Side-chain substitutions in a nanobody modelled against a nucleotidyltransferase-like protein

The target was a nucleotidyltransferase-like protein from Schleiferia thermophila, or possibly one domain of it: MIFGISYSIPEVILKLSEINESTALLAGKYHDVQYLCSFFKVKVLYLVGSAARAQHQQGEDFDFLVDFTENNPDERAKLLIALKNQLNSLFNIHIDLYEINDPEVEQPIHHKSEKILIYRK

The starting binder was a nanobody (VHH) of 118 residues: QVQLQESGGGLVQAGGSLRLSCAASGTTISNKTMGWYRQAPGKEREFVATISGDGGAYYADSVKGRFTISRDNAKNTVYLQMNSLKPEDTAVYYCAVKFVRLGFSYYWGQGTQVTVSS

Structure prediction before any mutation:
């Protein structure tokens, strides 16, 4: 326990529910997402893109950035595919899932204000 | 630089079909998420369909079973096959490409008008 801070799943759910429809959908399934993250060795997961900007519409994809505790690149690639498939199945929409260090990902400065922490180990 | 050129719009009677095309230049689309959106007069632009780099297709509930998105990577082109058209499908239809490097933002085409008469 960190001083003055309780781990507050209900507070995370409430905040996600208040931002937009996409984060409300995520809030409704956050226990499943946390289980998947733990199972697939996720170190951190961020929601990004239109959902993080409160612009997401029904049926649009969710965009995530992930970092794994696994250090082997080939094993991380397998984890990435597996996690993407499970999230896709969970939400029944397309999931764009990229590693934080993927060279296709925007430089971090722009992403700071446009990402929402979903999971941290 | 990047250009998305929509074509195939027009006037069609309810129950009819149209096929929209979106030719991209200035970028390759083969590994990118592409989409179709539409905007009716007085309304906000709304999501219609997306197709992922790996070929997975997803649709708004209002068009499922009637619209099909596809891509031809060799022609750098995305299509929207629209069947069983309804007057409420009347809108300007926009092609879009998602750029991960732009914070997962879409770049938009010019749009093509689709009008469905009753």
């Amino acid at each position: 326990m960190i001083f003055g801070i309780s781990y507050s799943i209900p507070e995370v759910i409430l905040k996600l529910s208040e931002i937009n429809e996409s984060t409300a959908l995520l809030a409704g399934k956050y226990h499943d997402v946390q289980y998947l993250c733990s199972f697939f060795k996720v170190k951190v997961l961020y929601l990004v893109g239109s959902a993080a900007r409160a612009q997401h519409q029904q049926g649009e994809d969710f965009d995530f950035l992930v970092d794994f505790t696994e250090n082997n690149p080939d094993e991380r690639a397998k984890l990435l595919i597996a996690l993407k498939n499970q999230l896709n199945s969970l939400f029944n929409i397309h999931i764009d899932l990229y590693e934080i260090n993927d060279p296709e990902v925007e430089q971090p400065i722009h992403h700071k204000s446009e990402k929402i922490l979903i999971y941290r180990k | 630089q990047v250009q998305l050129q929509e074509s195939g719009g027009g006037l069609v009677q309810a129950g009819g079909s149209l096929r929209l095309s979106c030719a991209a230049s200035g970028t390759t689309i083969s590994n990118k998420t592409m989409g179709w959106y539409r905007q009716a007069p007085g309304k906000e632009r709304e999501f219609v369909a997306t197709i992922s780099g790996d070929g997975g297709a997803y649709y708004a509930d209002s068009v499922k079973g009637r619209f099909t998105i596809s891509r031809d990577n060799a022609k750098n082109t995305v299509y929207l096959q629209m069947n069983s058209l309804k007057p409420e499908d009347t809108a300007v239809y926009y092609c879009a490409v998602k750029f991960v490097r732009l914070g997962f933002s879409y770049y938009w085409g010019q749009g093509t008008q689709v009008t469905v008469s009753s």

Residues were numbered sequentially along each chain, without an antibody scheme. Binding was never measured, and every structure and outcome described here was predicted computationally.

The site combined acidic target residues (Glu60, Asp61, Asp63, Asp96) with a more hydrophobic patch (Val48, Leu65, Tyr98), flanked by Arg53, His94 and the loop around Glu104. In the starting model, binder Lys98 in CDR3 formed salt bridges with target Asp61, Asp63 and Asp96, while binder Phe104 lay on the patch. CDR1 and CDR2 approached target Asp96 and His94, and the framework met the target loop from Gln57 to Glu60. Each candidate was compared with the parent sequence, the best design up to that point.

With the first candidate, T33N+S105R, the modelled interaction got stronger, and it became the parent sequence. In CDR1, Thr33 had hydrogen-bonded to target Asp96, and the asparagine amide also reached Asp61 and His94. In CDR3, Arg105 exchanged the serine's hydrogen bond to target Arg53 for packing against it and, despite that nearby positive charge, formed a salt bridge with target Glu114. Either substitution could have supplied the gain.

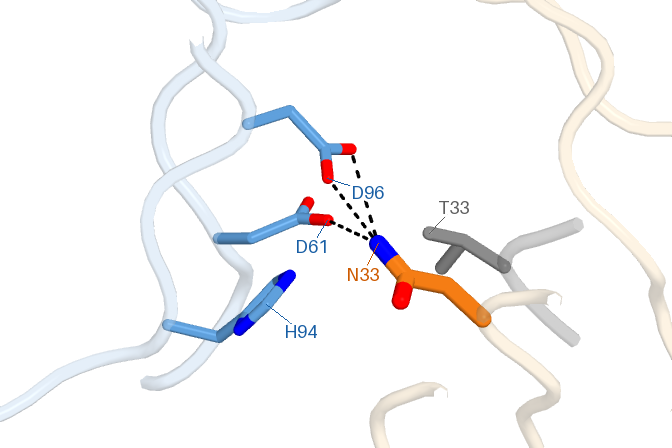
T33N beside target Asp61, His94 and Asp96, with the old side chain in gray, the new one in orange and target residues in blue. In every panel, a dashed line is a polar contact in that particular model; the discussion ignores those that don't recur across predictions.

N33Y+T50Q came out behind in the prediction. Binder Tyr33 packed on target Asp61 but lost the asparagine's hydrogen bonds, while position 50 in CDR2 remained marginal. A bulky ring probably suited these carboxylates less well than a small amide.

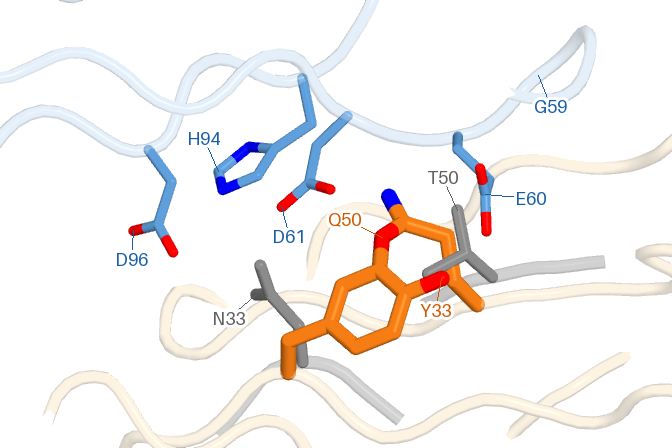
N33Y+T50Q with target Gly59, Glu60, Asp61, His94 and Asp96.

The modelled interface improved with S52H+G56S, and both CDR2 substitutions were carried forward. Like the serine before it, binder His52 packed on target His94, but it added a hydrogen bond to target Asp61. Binder Ser56 only grazed His94, and Asn33 lost its bond to that residue. The histidine seemed the likelier contributor, although it was not tested alone.

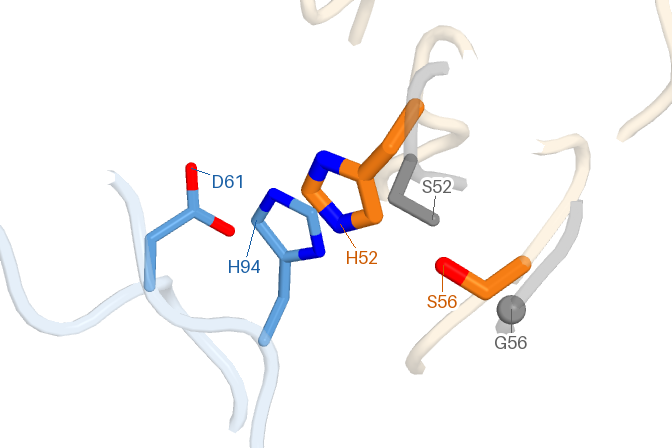
S52H+G56S with target Asp61 and His94.

Y58D+K98R made the modelled interaction weaker. Binder Arg98 kept the lysine's salt bridges. In CDR2, however, Asp58 gave up the tyrosine's hydrogen bond to target Asn88 and its packing on Ile93 and His94, and brought a negative charge near target Asp61. Repulsion was a plausible cause, though the arginine may have contributed.

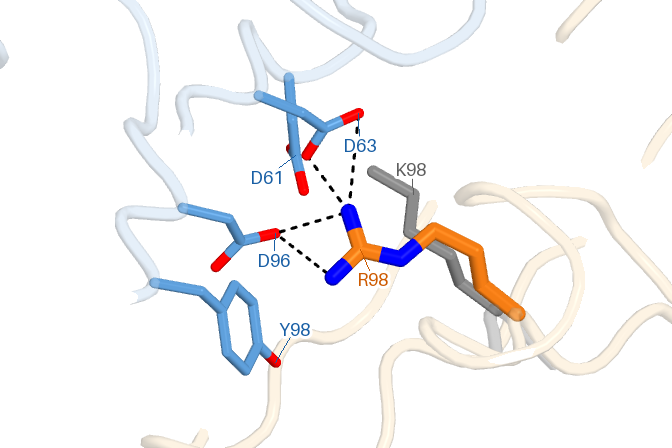
K98R with target Asp61, Asp63, Asp96 and Tyr98.

When H52S+S56G+R105S restored three starting residues, the modelled interface deteriorated. Binder position 52 lost its hydrogen bond to target Asp61, and position 105 its salt bridge to target Glu114. This supported the earlier substitutions as a group, without separating them.

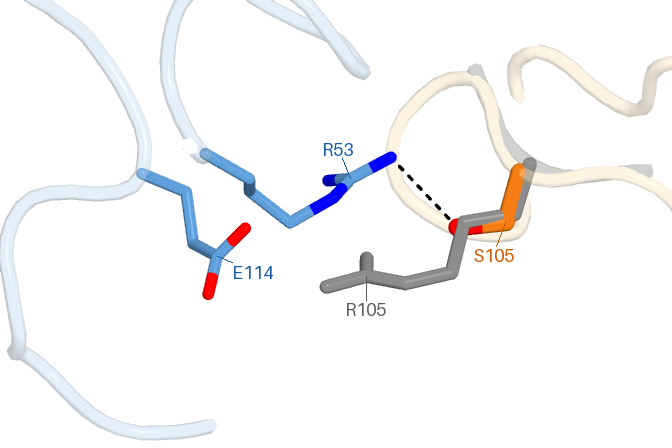
R105S with target Arg53 and Glu114.

D54L+V100T+F104W came out far behind in the prediction, with no reliable pose. In the parent, binder Asp54 had been peripheral, Val100 had packed on target Tyr98, Glu104 and Val105, and Phe104 had covered the hydrophobic patch. A larger ring and a polar threonine might have fitted these surfaces poorly, but no contacts were available to show it.

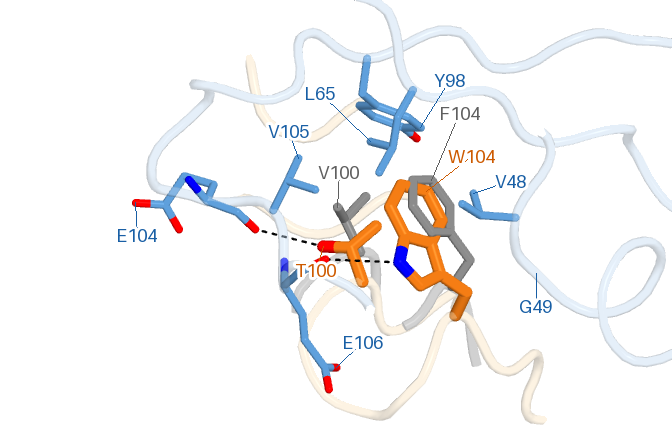
F104W+V100T with target Val48, Gly49, Leu65, Tyr98, Glu104, Val105 and Glu106.

G103Q+Y106R left the modelled interaction essentially unchanged, so the parent sequence was kept. Binder Gln103 added a hydrogen bond to target Glu106, and Arg106, replacing a scarcely engaged tyrosine, formed salt bridges with target Glu60 and Asp61. Losses elsewhere may have offset these gains, since binder His52 released target Asp61 and binder Arg101 released Glu106.

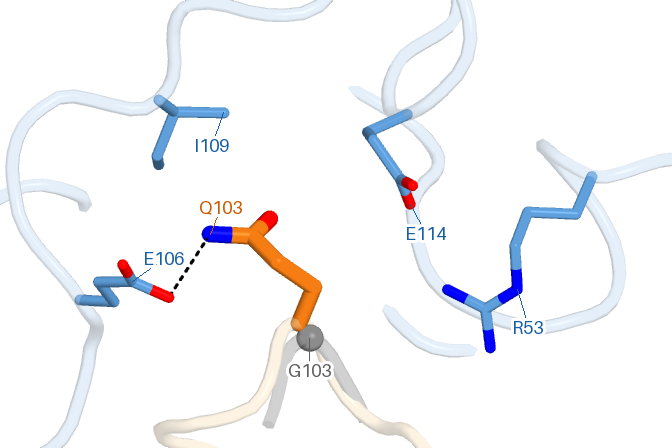
G103Q with target Arg53, Glu106, Ile109 and Glu114.

Y58G+V100P+G103Q came out ahead in the prediction and became the parent sequence. Binder Gln103 kept the backbone hydrogen bond to target Arg53 and now packed on His111 and Glu114. Binder Pro100 retained the valine's packing on target Tyr98 and Val105, and neighbouring Arg101 gained a backbone hydrogen bond with target Glu104. Proline may have steadied CDR3 by restricting its backbone. Gly58 shed the tyrosine's contacts, which thus appeared dispensable in this combination, as did the bond from His52 to target Asp61.

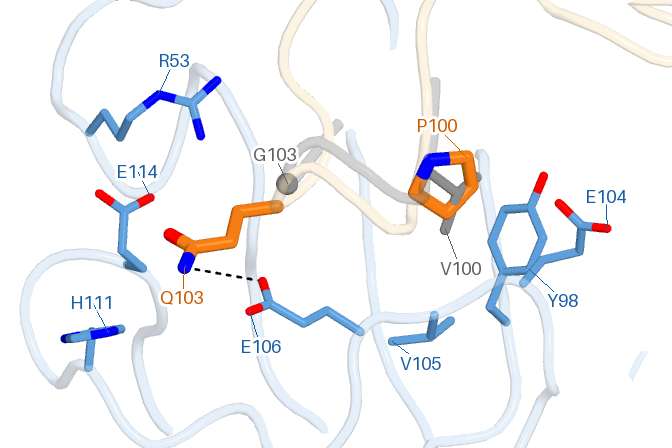
G103Q+V100P with target Arg53, Tyr98, Glu104, Val105, Glu106, His111 and Glu114.

The modelled interaction got weaker with K98R+R101I. Binder Arg98 again preserved the salt bridges, and Ile101 kept the backbone bond to target Glu104 while packing on Glu106. The contacts did not clearly explain the decline, although removing a positive charge beside these glutamates could have mattered.

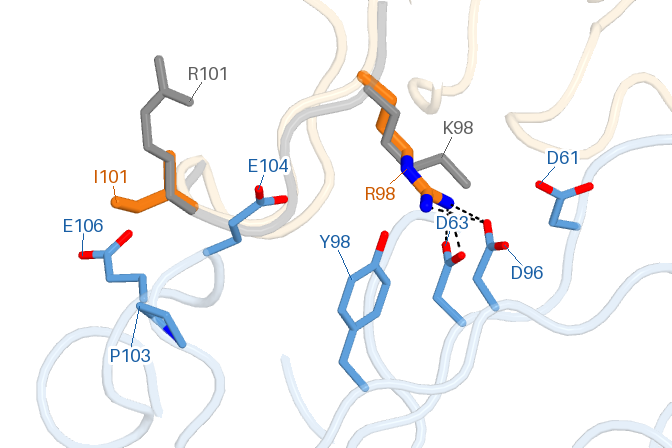
K98R+R101I with target Asp61, Asp63, Asp96, Tyr98, Pro103, Glu104 and Glu106.

Under K98T+R101H, the modelled interface deteriorated sharply. Binder His101 behaved much as isoleucine had, but Thr98 made no persistent contact. Leaving target Asp61, Asp63 and Asp96 without their positive partner was the likeliest reason for the larger loss.

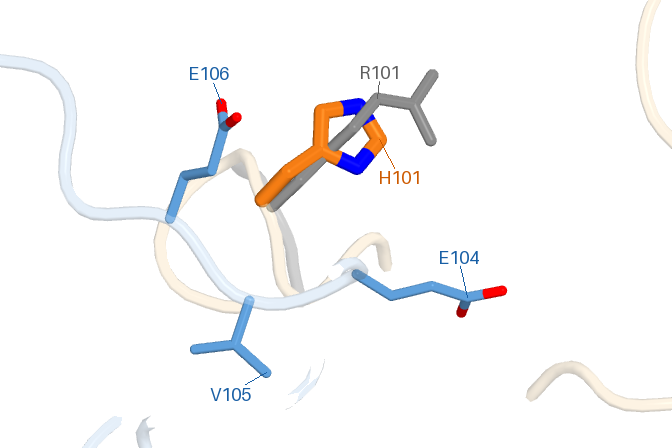
R101H with target Glu104, Val105 and Glu106.

Y59T+P100W made the modelled interaction much weaker. Binder position 59 only brushed the target before and after. Trp100 packed on target Tyr98 and Glu104 and hydrogen-bonded to the latter's backbone, but lost the proline's contact with target Val105. The ring may have been too large to sit in the same place.

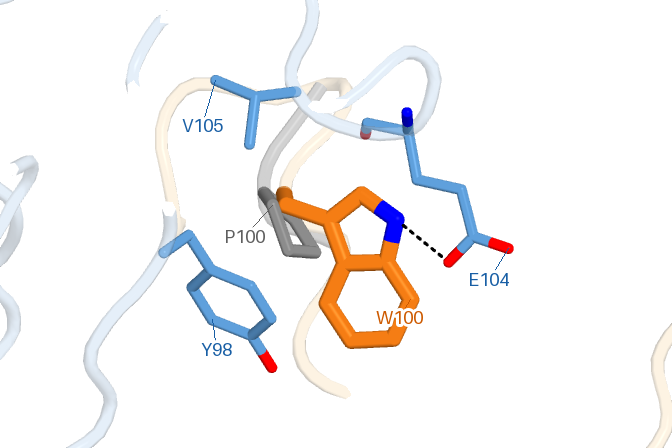
P100W with target Tyr98, Glu104 and Val105.

K98L+P100F+Y106I fell far behind in the prediction and yielded no dependable pose. On the binder, it removed the charge facing the target aspartates, put an aromatic ring in place of proline and altered a marginal tyrosine. The first two changes resembled earlier unfavorable ones, but their shares could not be separated.

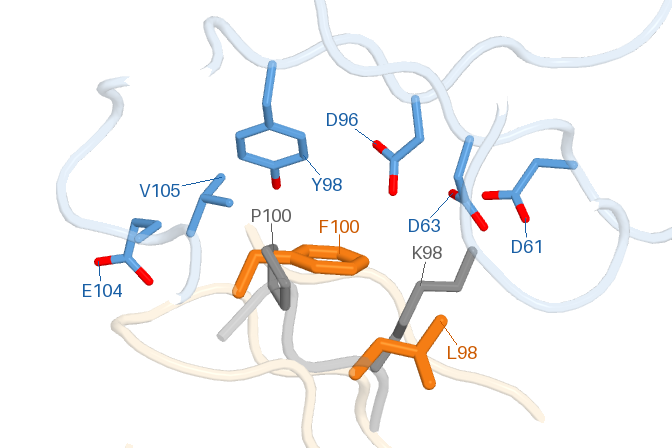
P100F+K98L laid onto the parent's pose, with target Asp61, Asp63, Asp96, Tyr98, Glu104 and Val105.

With N33D+P100T the modelled interface deteriorated. Binder Asp33 replaced hydrogen bonds to target Asp61 and Asp96 with a nearby like charge, a probable penalty because aspartate resembles asparagine in shape but lacks its donor group. Binder Thr100 bonded to the backbone of target Glu104 but no longer packed on Val105.

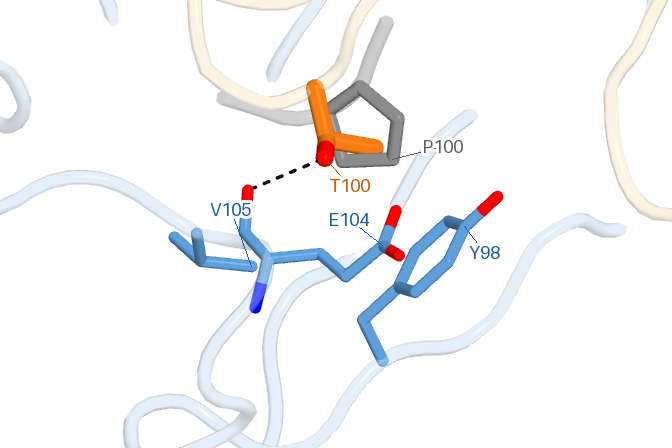
P100T with target Tyr98, Glu104 and Val105.

The modelled interaction became far weaker with Y59V+R105V+Y106I, and the binder could not be placed with confidence. Its two tyrosines had hardly contacted the target, whereas Arg105 had engaged target Arg53 and Glu114. Valine could offer no polar bond there, though the branched residues might also have disturbed the binder's own conformation.

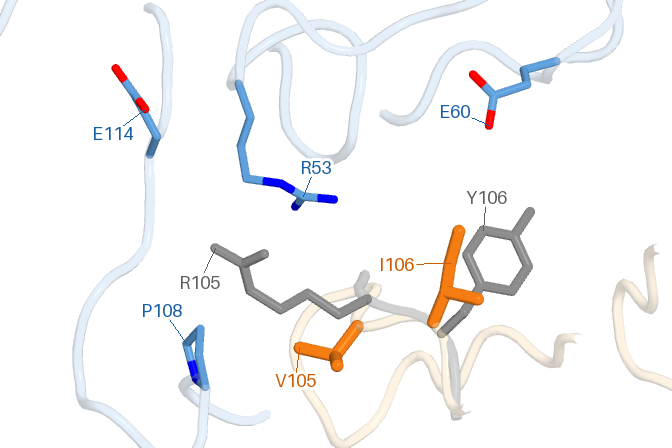
R105V+Y106I with target Arg53, Glu60, Pro108 and Glu114.

Y59S+R105H came out about level in the prediction and was not retained. Binder Ser59 remained peripheral. His105 lost the salt bridge to target Glu114 but packed on and hydrogen-bonded to Arg53 without the arginine's like charge, while binder Asp54 gained a salt bridge to target Lys84. The Glu114 bridge therefore seemed replaceable.

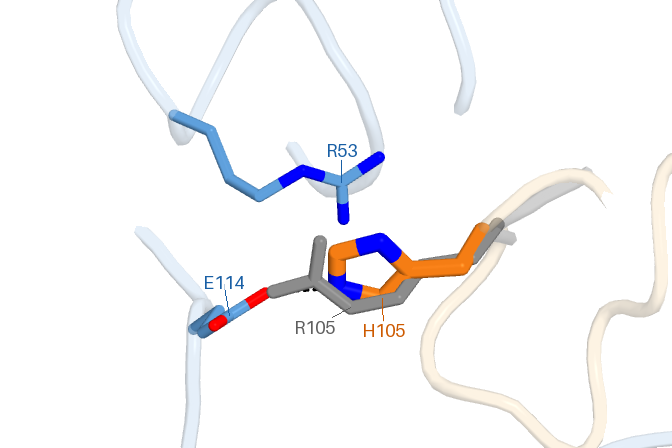
R105H with target Arg53 and Glu114.

H52S+G58F+Q103G caused the modelled interface to deteriorate greatly. Binder Ser52 lost the hydrogen bond that histidine made to target His94 in this parent. Gly103 made backbone bonds to target Arg53 and Glu106 but gave up packing on His111 and Glu114. New packing of binder Phe58 on target Ile93 and His94 did not rescue the candidate.

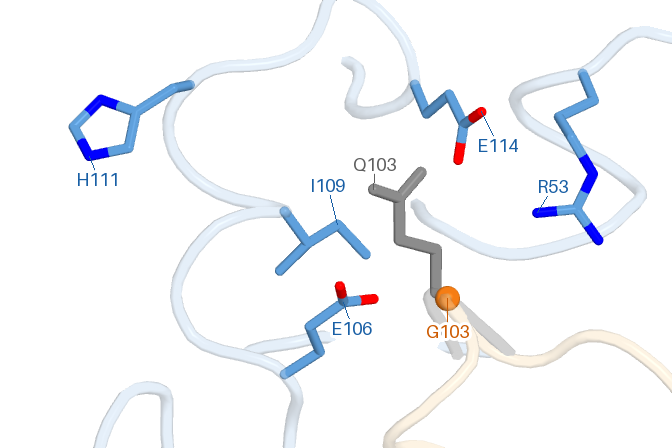
Q103G with target Arg53, Glu106, Ile109, His111 and Glu114.

For K98Y+Q103N, the modelled interaction got much weaker. The binder adopted a different pose, with its Tyr98 against target Pro73 and its Asn103 making no lasting contact. Loss of the lysine's salt bridges probably drove the move, which obscured any effect of shortening the glutamine.

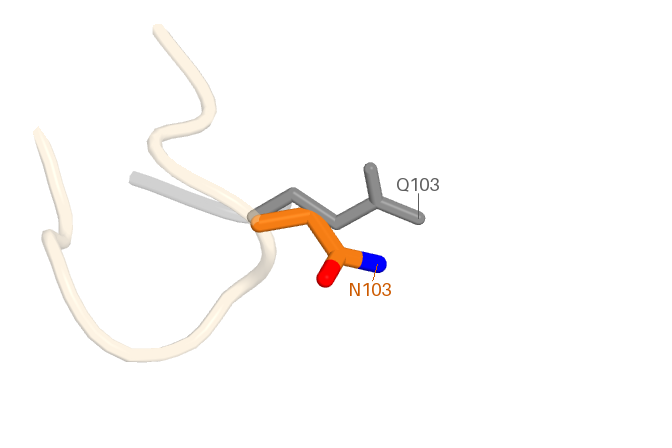
Q103N with the old binder laid onto the new pose, where no target residue lies close enough to be drawn.

N33I+P100Y came out behind in the prediction. Binder Ile33 packed on target Asp96 but could not hydrogen-bond to the aspartates. Binder Tyr100 bonded to target Tyr98 and packed on it and Glu104, yet lost Val105. Both changes repeated patterns seen in weaker candidates.

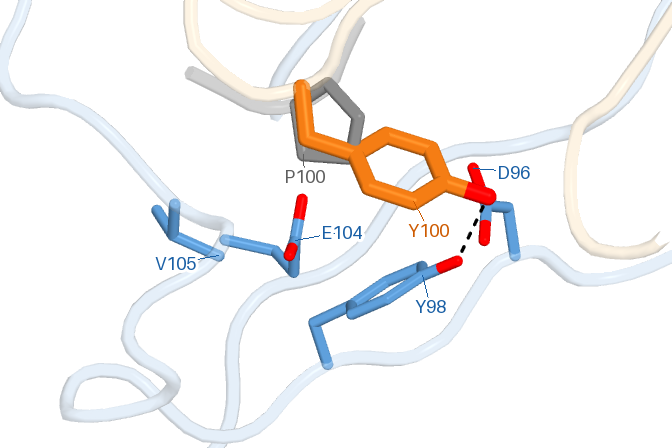
P100Y with target Asp96, Tyr98, Glu104 and Val105.

The modelled interface deteriorated with H52S+P100I. Binder Ser52 kept its packing on target His94 but not the hydrogen bond, and Ile100 contacted target Glu104 in place of Val105. Either loss could have been responsible.

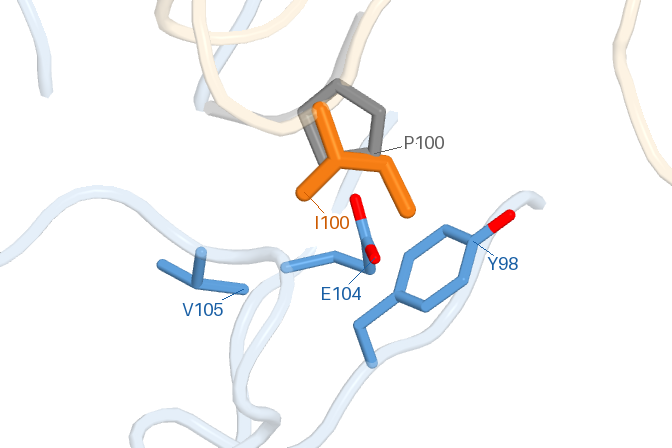
P100I with target Tyr98, Glu104 and Val105.

The best design overall was thus the eighth candidate, carrying T33N+S52H+G56S+Y58G+V100P+G103Q+S105R: QVQLQESGGGLVQAGGSLRLSCAASGTTISNKNMGWYRQAPGKEREFVATIHGDGSAGYADSVKGRFTISRDNAKNTVYLQMNSLKPEDTAVYYCAVKFPRLQFRYYWGQGTQVTVSS

It came out far ahead of the starting binder in the prediction, although its modelled interface was only moderately confident.

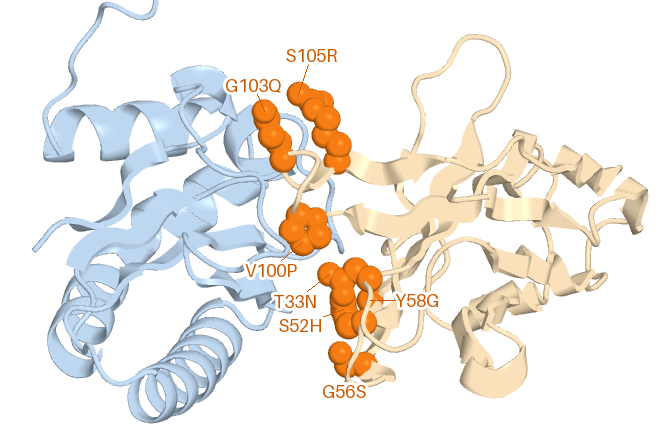
The final complex, with the target in pale blue, the binder in pale orange and side chains that differ from the start as orange spheres.

Because substitutions were always combined, preferences at single positions remained inferences. The predictions most clearly favored a positive side chain at binder position 98, facing target Asp61, Asp63 and Asp96. Every candidate with an uncharged residue there fell far behind, and those with arginine trailed lysine. Beside it, they favored a small hydrogen-bond donor at binder position 33, preferably asparagine, and histidine at 52 against target His94. Added negative charge near the aspartates, and bulky or nonpolar residues at 33, were disfavored.

Elsewhere in CDR3, the predictions favored keeping Phe104 on the hydrophobic patch and a compact nonpolar residue, preferably proline, at 100 against target Tyr98 and Val105, where larger or polar replacements appeared only in weaker candidates. They also favored binder Arg101 along target Glu104, Gln103 against target His111 and Glu114, and arginine or histidine at 105 beside target Arg53. Framework residues Tyr37, Arg45, Phe47 and Asp61 held the target loop from Gln57 to Glu60 in both the starting and final models, but were never varied.